The target is the sporulation-specific cell division protein SsgB from Streptosporangiales.

Target sequence (its residues carry no prefix): MSSSGTSITCEVGLQLIVPDRAPVPLVARLDYSVDDPYAIRAAFHVGDDEPVEWIFARELLTVGIIRETGEGDVRIWPSQDGKERMVNIALSSPFGQARFHAQVAPLSEFLHRTYELVPAGQESDYIDIDAEIAEHLS

Starting antibody Fv (heavy chain H: and light chain L:, each numbered sequentially): VH: QVQLVQSGAEVKKPGASVKVSCKAFGYNFRYSYIHWVRQAPGQGLEWVGWIYPSKGKTNYAQKFQGRVTMTRDTSISTAYMELSRLRSDDTAVYYCARQFNGNLGLAIWGQGTMVTVSS VL: DIQMTQSPSSVSASVGDRVTIACRASESVSNKLNWYQQRPGKAPQLLIYAASNLLSGVPSRFSGSGSGTDFTLTINSLQPEDFATYYCQQDYSDPWTFGGGTKLEIK

Folding the sequences together gives this model.
């Protein structure tokens, strides 16, 4: 079964900011699904270790690209690198703390695709996952 | 800073129901699974199930299916576990625990709620 | 359901000793195996996740190894605070299941 009508997946290059060391380039996989319409799932691949998945509000990323925002363990704020618009994502957990630095454009494109799938303000229409799956499966 | 605070001890008669609360502080309650785990006196840990607060979706161990109901109120960051038709072997400490983002075990636990079922 | 078998059920040891606790799954759980410590009267505390990764703040004398069905927790140079009950737990599939526990007692 294809999931193209119910989910968006993309990979985004970003940098892990390490105090007193050069930033470490890495790739994050971002996932969005109508099954959980308010949330983004981000998996960060550092070296050969199993990725750590983070779940946070889609709106947190959308606002965080424009102005500083945060919700518990996740804080997102914009910055600039010359004329390039950048975003910082700070994560904290019992497993450690991390700060990531990424270009806005790929994240904005991912968000646009998720909003084409489930528009802002219409997330509640997708809470009943069984009904939504039935509508999209033939 | 991050913590789960549970409701106080309960004493119940067989056949009654109990509802334990678990209030979350310091993290985004909506997007982390809350697990319930119990421990009878002198015994090991037994998984009861989980709730995902964002959707209210639940999954229960087969042993408790039909007797347990897990709910939440996202406006006050609180999860609930209700166990009905209590019997003496339901006497246990009931813990809520946070599954930190993804499948990385249970890093944060509530203090536990003792539920005693006796005639 | 995946059954988790711990051995031994108890062990008696002295401060400074090295202790090894085994955990076997009834079917492969890949590396989705966690270890918890529980002191008397306290909630369990996560020590190790994904078989071998120490949680932040856990002393380096703790280590975990294994994959598939056979896993080991090792405590090097036991300290007085290490006398507790230890549980393994798989999070590979629902229902999540715990081992029966290993009580580590002072000799």
């Amino acid at each position: 079964m294809s999931s193209s009508g119910t989910s968006i997946t993309c990979e985004v290059g970003l940098q892990l900011i390490v105090p007193d060391r050069a930033p470490v380039p890495l790739v994050a996989r971002l996932d969005y699904s109508v099954d959980d319409p308010y949330a983004i799932r981000a998996a960060f691949h550092v070296g050969d270790d199993e990725p750590v998945e983070w779940i946070f509000a889609r709106e947190l990323l959308t606002v965080g690209i424009i102005r500083e925002t945060g919700e518990g363990d996740v804080r997102i704020w914009p910055s600039q690198d010359g004329k390039e618009r950048m975003v910082n994502i700070a994560l904290s957990s019992p497993f450690g703390q991390a700060r990531f630095h990424a270009q806005v454009a790929p994240l904005s494109e991912f968000l646009h695709r998720t909003y084409e799938l489930v528009p802002a303000g219409q997330e509640s229409d997708y809470i009943d996952i069984d009904a939504e799956i039935a509508e999209h499966l033939s | 800073q991050v913590q789960l605070v549970q409701s106080g001890a309960e004493v119940k008669k067989p056949g009654a129901s109990v509802k334990v609360s678990c209030k979350a502080f310091g993290y985004n309650f909506r997007y982390s699974y809350i697990h319930w785990v119990r421990q009878a006196p002198g015994q090991g840990l037994e998984w009861v199930g989980w709730i995902y607060p964002s959707k209210g979706k639940t999954n229960y161990a087969q042993k408790f299916q039909g007797r347990v109901t897990m709910t939440r109120d996202t406006s006050i960051s609180t999860a609930y576990m209700e166990l009905s038709r209590l019997r003496s072997d339901d006497t246990a400490v009931y813990y809520c625990a946070r599954q930190f983002n993804g499948n990385l075990g249970l890093a944060i636990w509530g203090q536990g709620t003792m539920v005693t079922v006796s005639s | 359901d995946i059954q988790m078998t711990q051995s031994p059920s108890s062990v008696s040891a002295s401060v400074g000793d090295r202790v090894t606790i085994a955990c076997r799954a009834s079917e492969s759980v890949s590396n989705k195996l966690n270890w918890y410590q529980q002191r008397p009267g306290k909630a369990p505390q996560l020590l190790i996740y994904a078989a071998s990764n120490l949680l932040s703040g856990v002393p380096s004398r703790f280590s975990g190894s294994g994959s598939g069905t056979d896993f080991t927790l090792t405590i090097n140079s036991l300290q007085p605070e290490d006398f507790a009950t230890y549980y393994c737990q798989q999070d590979y599939s629902d229902p999540w299941t715990f081992g029966g526990g290993t009580k580590l007692e002072i000799k």

All structures and binding effects here are computed predictions, not measurements.

The first step is H:F100M. In CDR-H3, H:Phe100 rests against Trp54, Asp73, Ser93, Pro94 and Phe95. Does methionine raise, lower or preserve predicted binding?

Result: It lowers predicted binding, so the start remains the working design. No reliable bound arrangement emerges for the variant. A flexible side chain may fill this site less well than a flat ring.

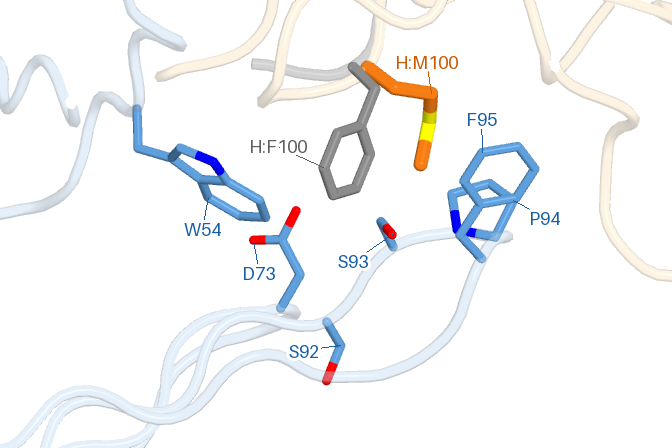
H:F100M, with the old side chain in gray, the new one in orange, and target residues including Trp54, Asp73, Pro94 and Phe95 in blue. In every panel, a dashed line is a polar contact in that particular model; the text follows the consensus of the predictions, so the two can differ.

Next door, H:Asn101 touches Trp54 and hydrogen bonds to the backbone of Ile55. What is your call on H:N101K: keep, cut or indifferent?

Result: Cut; predicted binding is far worse. The lysine's contacts cannot be assigned with any certainty. One plausible reading is that a long, charged side chain has too little room so close to the target's strand.

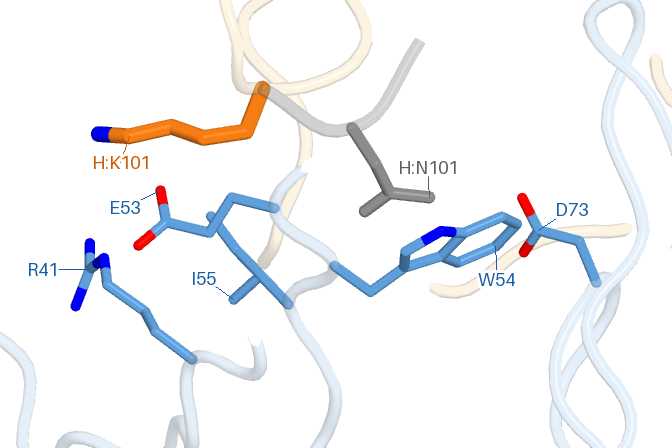
H:N101K beside the target's Arg41, Glu53, Trp54, Ile55 and Asp73.

In CDR-L2, L:Leu55 lies against the target loop residues Pro94 and Phe95. How does L:L55F fare compared with the working design?

Result: It fares worse in the prediction, and leucine stays. The modelled complex is too uncertain to show why, though phenylalanine may be too bulky for a space that leucine fits.

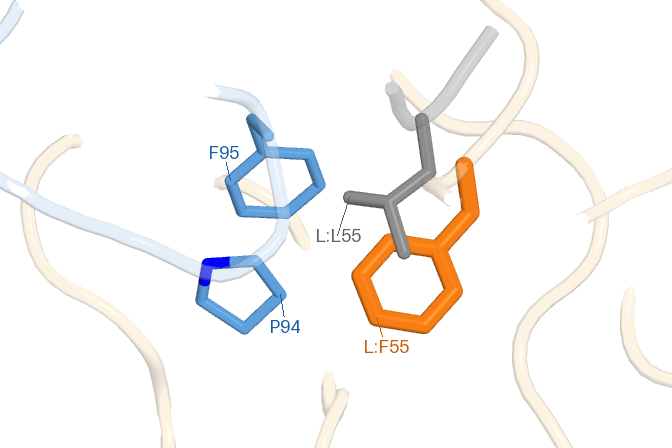
L:L55F with the target's Pro94 and Phe95.

H:Tyr52, in CDR-H2, both leans on Asp36 and hydrogen bonds to it. H:Y52K puts a positive charge near that acid. Should it be considered a downgrade?

Result: Yes, a large predicted downgrade, and it is dropped. There is no trustworthy placement to inspect. An opposite charge nearby does not guarantee a salt bridge, and lysine gives up the ring that probably holds the hydrogen-bonding group in position.

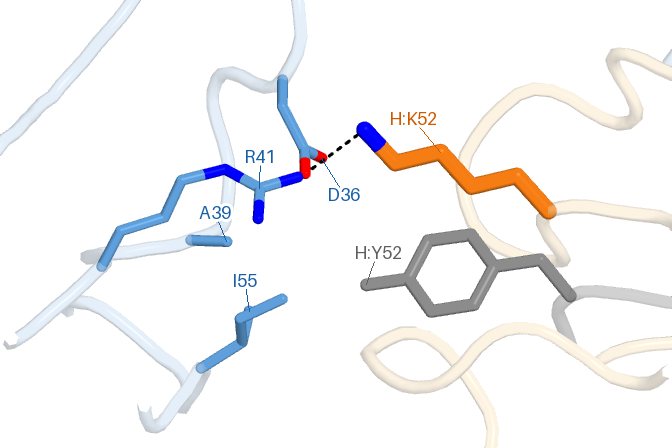
H:Y52K among the target's Asp36, Ala39, Arg41 and Ile55.

H:Y52R replaces the same tyrosine, the partner of Asp36, with a side chain ending in a flat, charged group. Does this reduce how well the binder holds the target?

Result: Yes, the predicted hold is greatly reduced, so tyrosine remains. Again the bound geometry is unresolved. Taken together, the two substitutions suggest that tyrosine's shape matters, or that positive charge is unwelcome near the target's Arg41.

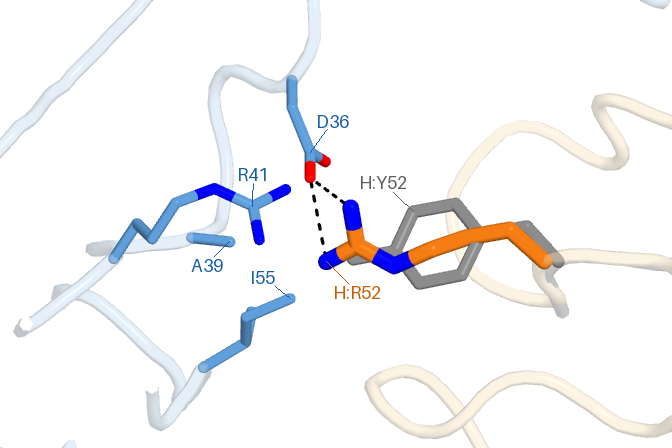
H:Y52R among the target's Asp36, Ala39, Arg41 and Ile55.

H:Gly105, in CDR-H3, has no lasting contact with the target. How would you characterise the impact of H:G105P on the bound state?

Result: The modelled bound state is stabilised, and H:G105P joins the working design. The proline meets Phe95. Meanwhile H:Phe100 loses touch with Trp54 and Asp73, and the backbone hydrogen bond between H:Gly102 and Glu53 disappears. Added nonpolar packing, perhaps with a stiffer loop, seems to outweigh those losses.

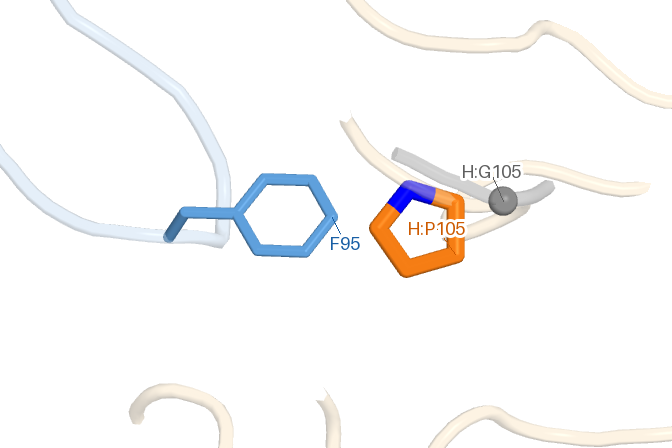
H:G105P with the target's Phe95.

In CDR-H2, H:Lys55 lies along Asp35 and Asp36 and hydrogen bonds to the backbone of Asp35. Does H:K55R raise, lower or preserve binding?

Result: It preserves predicted binding, and the working design keeps lysine. Arginine makes the same contacts, which suggests that either long, basic side chain can serve beside this acidic loop.

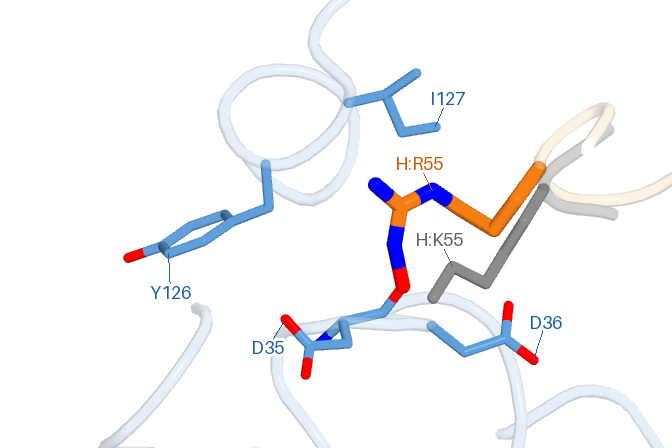
H:K55R near the target's Asp35, Asp36, Tyr126 and Ile127.

L:Ser56, in CDR-L2, shares a backbone-to-backbone hydrogen bond with Pro94. What is your call on L:S56T: keep, cut or indifferent?

Result: Indifferent; predicted binding is flat, and serine stays. Threonine retains that bond and also hydrogen bonds to the Pro94 backbone through its side chain. The addition may bring little because it replaces a bond to water.

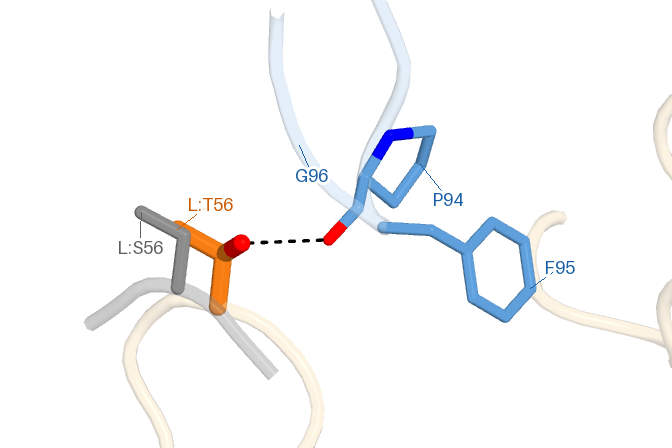
L:S56T beside the target's Pro94, Phe95 and Gly96.

The framework residue L:Tyr49 sits against Phe95. How does L:Y49W, with its larger ring system, fare compared with the working design?

Result: It fares about equally in the prediction and is not carried forward. Tryptophan still meets Phe95, and L:Ser56 gains contact with Pro94. Tyrosine apparently supplies as much aromatic surface as this spot can use.

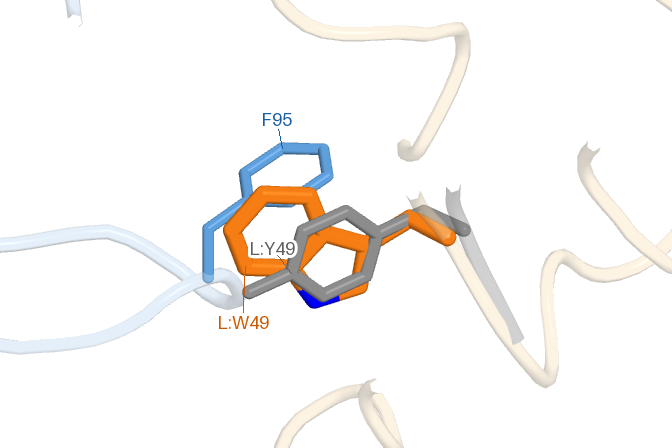
L:Y49W with the target's Phe95.

H:Leu104, in CDR-H3, also touches Phe95 in the working design. Should H:L104Y be considered a downgrade?

Result: No, it is predicted to be essentially a lateral move, and leucine is retained. Tyrosine keeps the Phe95 contact. The backbone bond between H:Gly102 and Glu53 returns while H:Lys55 loses its bond to the Asp35 backbone, a trade that may roughly cancel.

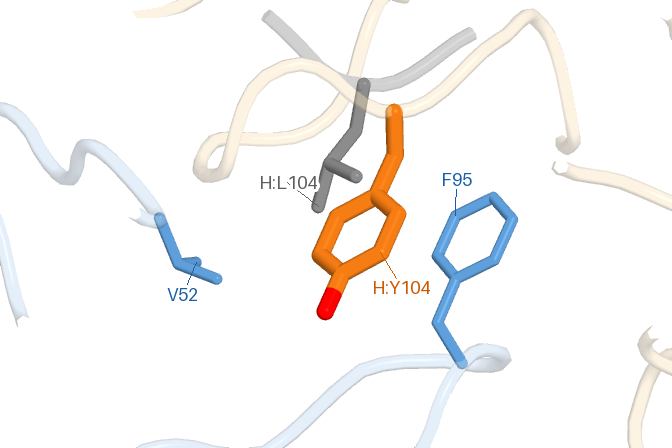
H:L104Y with the target's Val52 and Phe95.

In CDR-H1, H:Tyr31 nestles against Tyr38, Ala39, Ile55, Phe56 and Ala57. H:Y31F removes only its hydroxyl. Does this reduce the binder's hold?

Result: No, the predicted hold becomes firmer, and H:Y31F enters the working design. Phenylalanine touches the same residues. Elsewhere H:Arg30 comes to rest on Tyr38, and H:Lys55 loses its hydrogen bond to the Asp35 backbone. The patch is largely nonpolar, so the likely benefit is covering it without having to strip water from a hydroxyl.

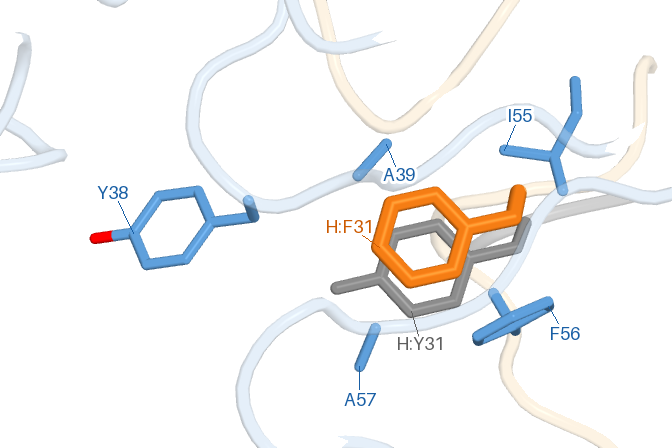
H:Y31F among the target's Tyr38, Ala39, Ile55, Phe56 and Ala57.

H:Lys55 now touches Asp35 and Asp36 without a hydrogen bond. In this setting, how would you characterise the impact of H:K55R on the bound state?

Result: Its computed stability is essentially unaltered, so lysine stays. Arginine restores the bond to the Asp35 backbone and forms a salt bridge with Asp130. These extra contacts do not explain the flat outcome, though ordering and desolvating a charged side chain could offset them.

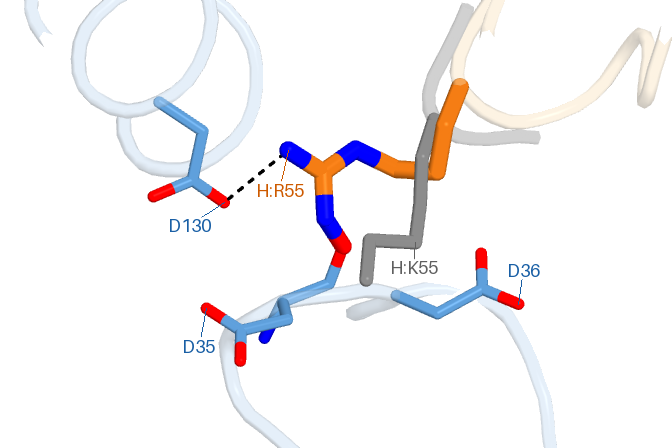
H:K55R near the target's Asp35, Asp36 and Asp130.

Its CDR-H2 neighbour H:Gly56 makes no consistent contact with the target. Does H:G56S raise, lower or preserve binding?

Result: It preserves predicted binding, and the change is left out. Serine finds no regular partner on the target either, so the position appears to tolerate a small side chain without profiting from it.

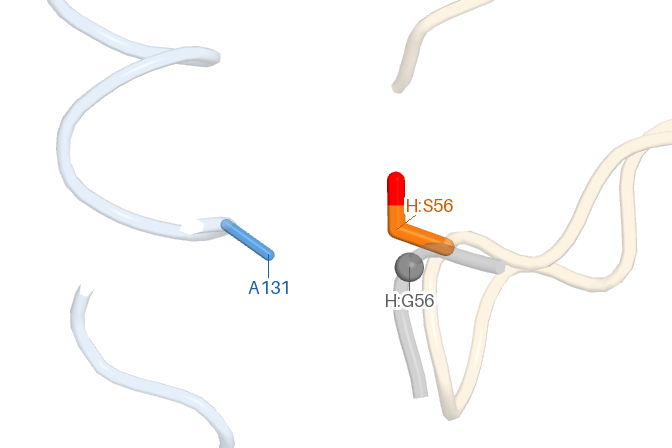
H:G56S with the target's Ala131.

Back in CDR-H3, H:Asn101 now rests only on Trp54. H:N101G removes its side chain altogether. What is your call: keep, cut or indifferent?

Result: Keep; predicted binding improves, and the working design takes H:N101G. Glycine merely brushes Glu53, Trp54 and Ile55, but H:Gly102 regains its backbone bond with Glu53 and H:Leu104 reaches Val52 again. H:Arg30 leaves Tyr38. A smaller, more flexible residue probably lets the loop settle against the target's strand, which would also fit the poor showing of lysine here.

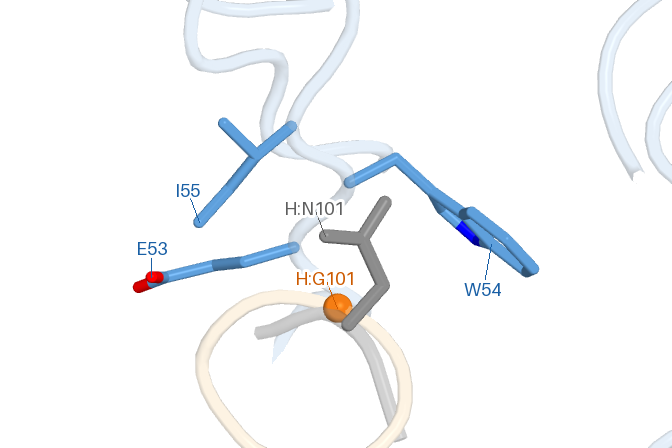
H:N101G beside the target's Glu53, Trp54 and Ile55.

H:Leu104 now contacts both Val52 and Phe95. How does H:L104K fare compared with the working design?

Result: It fares worse in the prediction and is set aside. Lysine still touches Phe95 but misses Val52, and H:Asn103 loses a hydrogen bond to the Glu53 backbone. Since tyrosine is tolerated in an earlier working design, the trouble is more likely a charge between nonpolar residues than a strict need for leucine's shape.

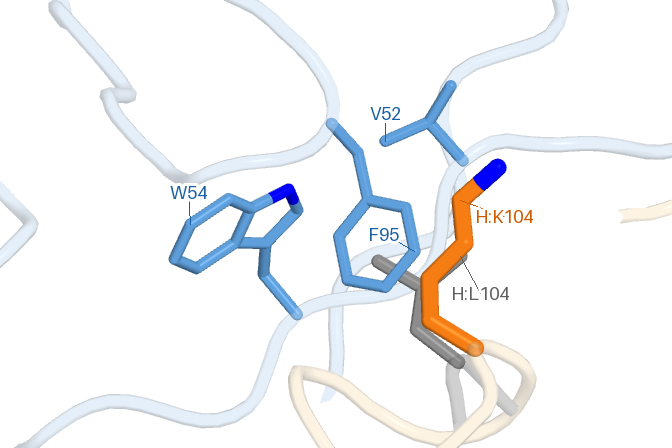
H:L104K with the target's Val52, Trp54 and Phe95.

With H:Gly101 in place, H:Lys55 still lies against Asp35 and Asp36. Should H:K55R be considered a downgrade from this working design?

Result: No, the prediction is essentially a lateral move, and lysine remains. Arginine keeps both contacts and adds the bond to the Asp35 backbone, while H:Asn103 stops packing against Glu53. The two basic residues look interchangeable in every setting tried.

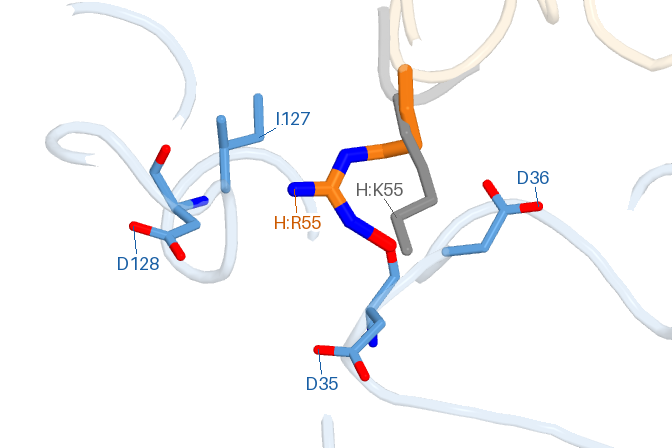
H:K55R near the target's Asp35, Asp36, Ile127 and Asp128.

The best design overall carries H:Y31F+H:N101G+H:G105P. It is predicted to bind far better than the start, and its modelled interface is well defined.

Its sequence: VH: QVQLVQSGAEVKKPGASVKVSCKAFGYNFRFSYIHWVRQAPGQGLEWVGWIYPSKGKTNYAQKFQGRVTMTRDTSISTAYMELSRLRSDDTAVYYCARQFGGNLPLAIWGQGTMVTVSS VL: DIQMTQSPSSVSASVGDRVTIACRASESVSNKLNWYQQRPGKAPQLLIYAASNLLSGVPSRFSGSGSGTDFTLTINSLQPEDFATYYCQQDYSDPWTFGGGTKLEIK

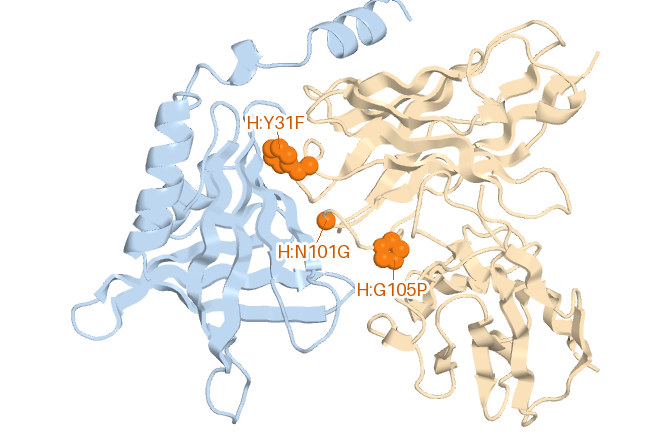
The whole final complex, with the target in pale blue, the binder in pale orange, and the side chains that differ from the start as orange spheres.

What, then, does SsgB want from a binder? The predictions favor a snug, largely nonpolar enclosure for Pro94 and Phe95, built from H:Phe100, H:Leu104, H:Pro105, H:Ala107, L:Leu46, L:Tyr49 and L:Leu55, with L:Ser56 hydrogen bonding to the loop's backbone. Fit seems to count for more than size: proline beats glycine at H:105, whereas larger aromatics bring nothing at H:104 or L:49. On the patch formed by Tyr38, Ala39 and Ile55 to Ala57, the predictions prefer a plain phenyl ring at H:31.

Along the strand around Glu53, they favor glycine at H:101, with H:Gly102 and H:Asn103 bonding to the target's backbone. At Asp36 they favor tyrosine at H:52, accompanied by H:Ser54, while H:55 accepts lysine or arginine. The final model also has salt bridges from H:Arg98 to Asp73, H:Arg72 to Glu132 and Glu135, and L:Lys32 to Glu50, although no step tests their worth.

The changes to avoid, by these predictions, are methionine at H:100, phenylalanine at L:55, lysine at H:104 and, above all, lysine at H:101 or either lysine or arginine at H:52. Despite the target's many acidic residues, the predicted gains come from nonpolar fit and probably loop shape, while every newly introduced positive charge lowers predicted binding.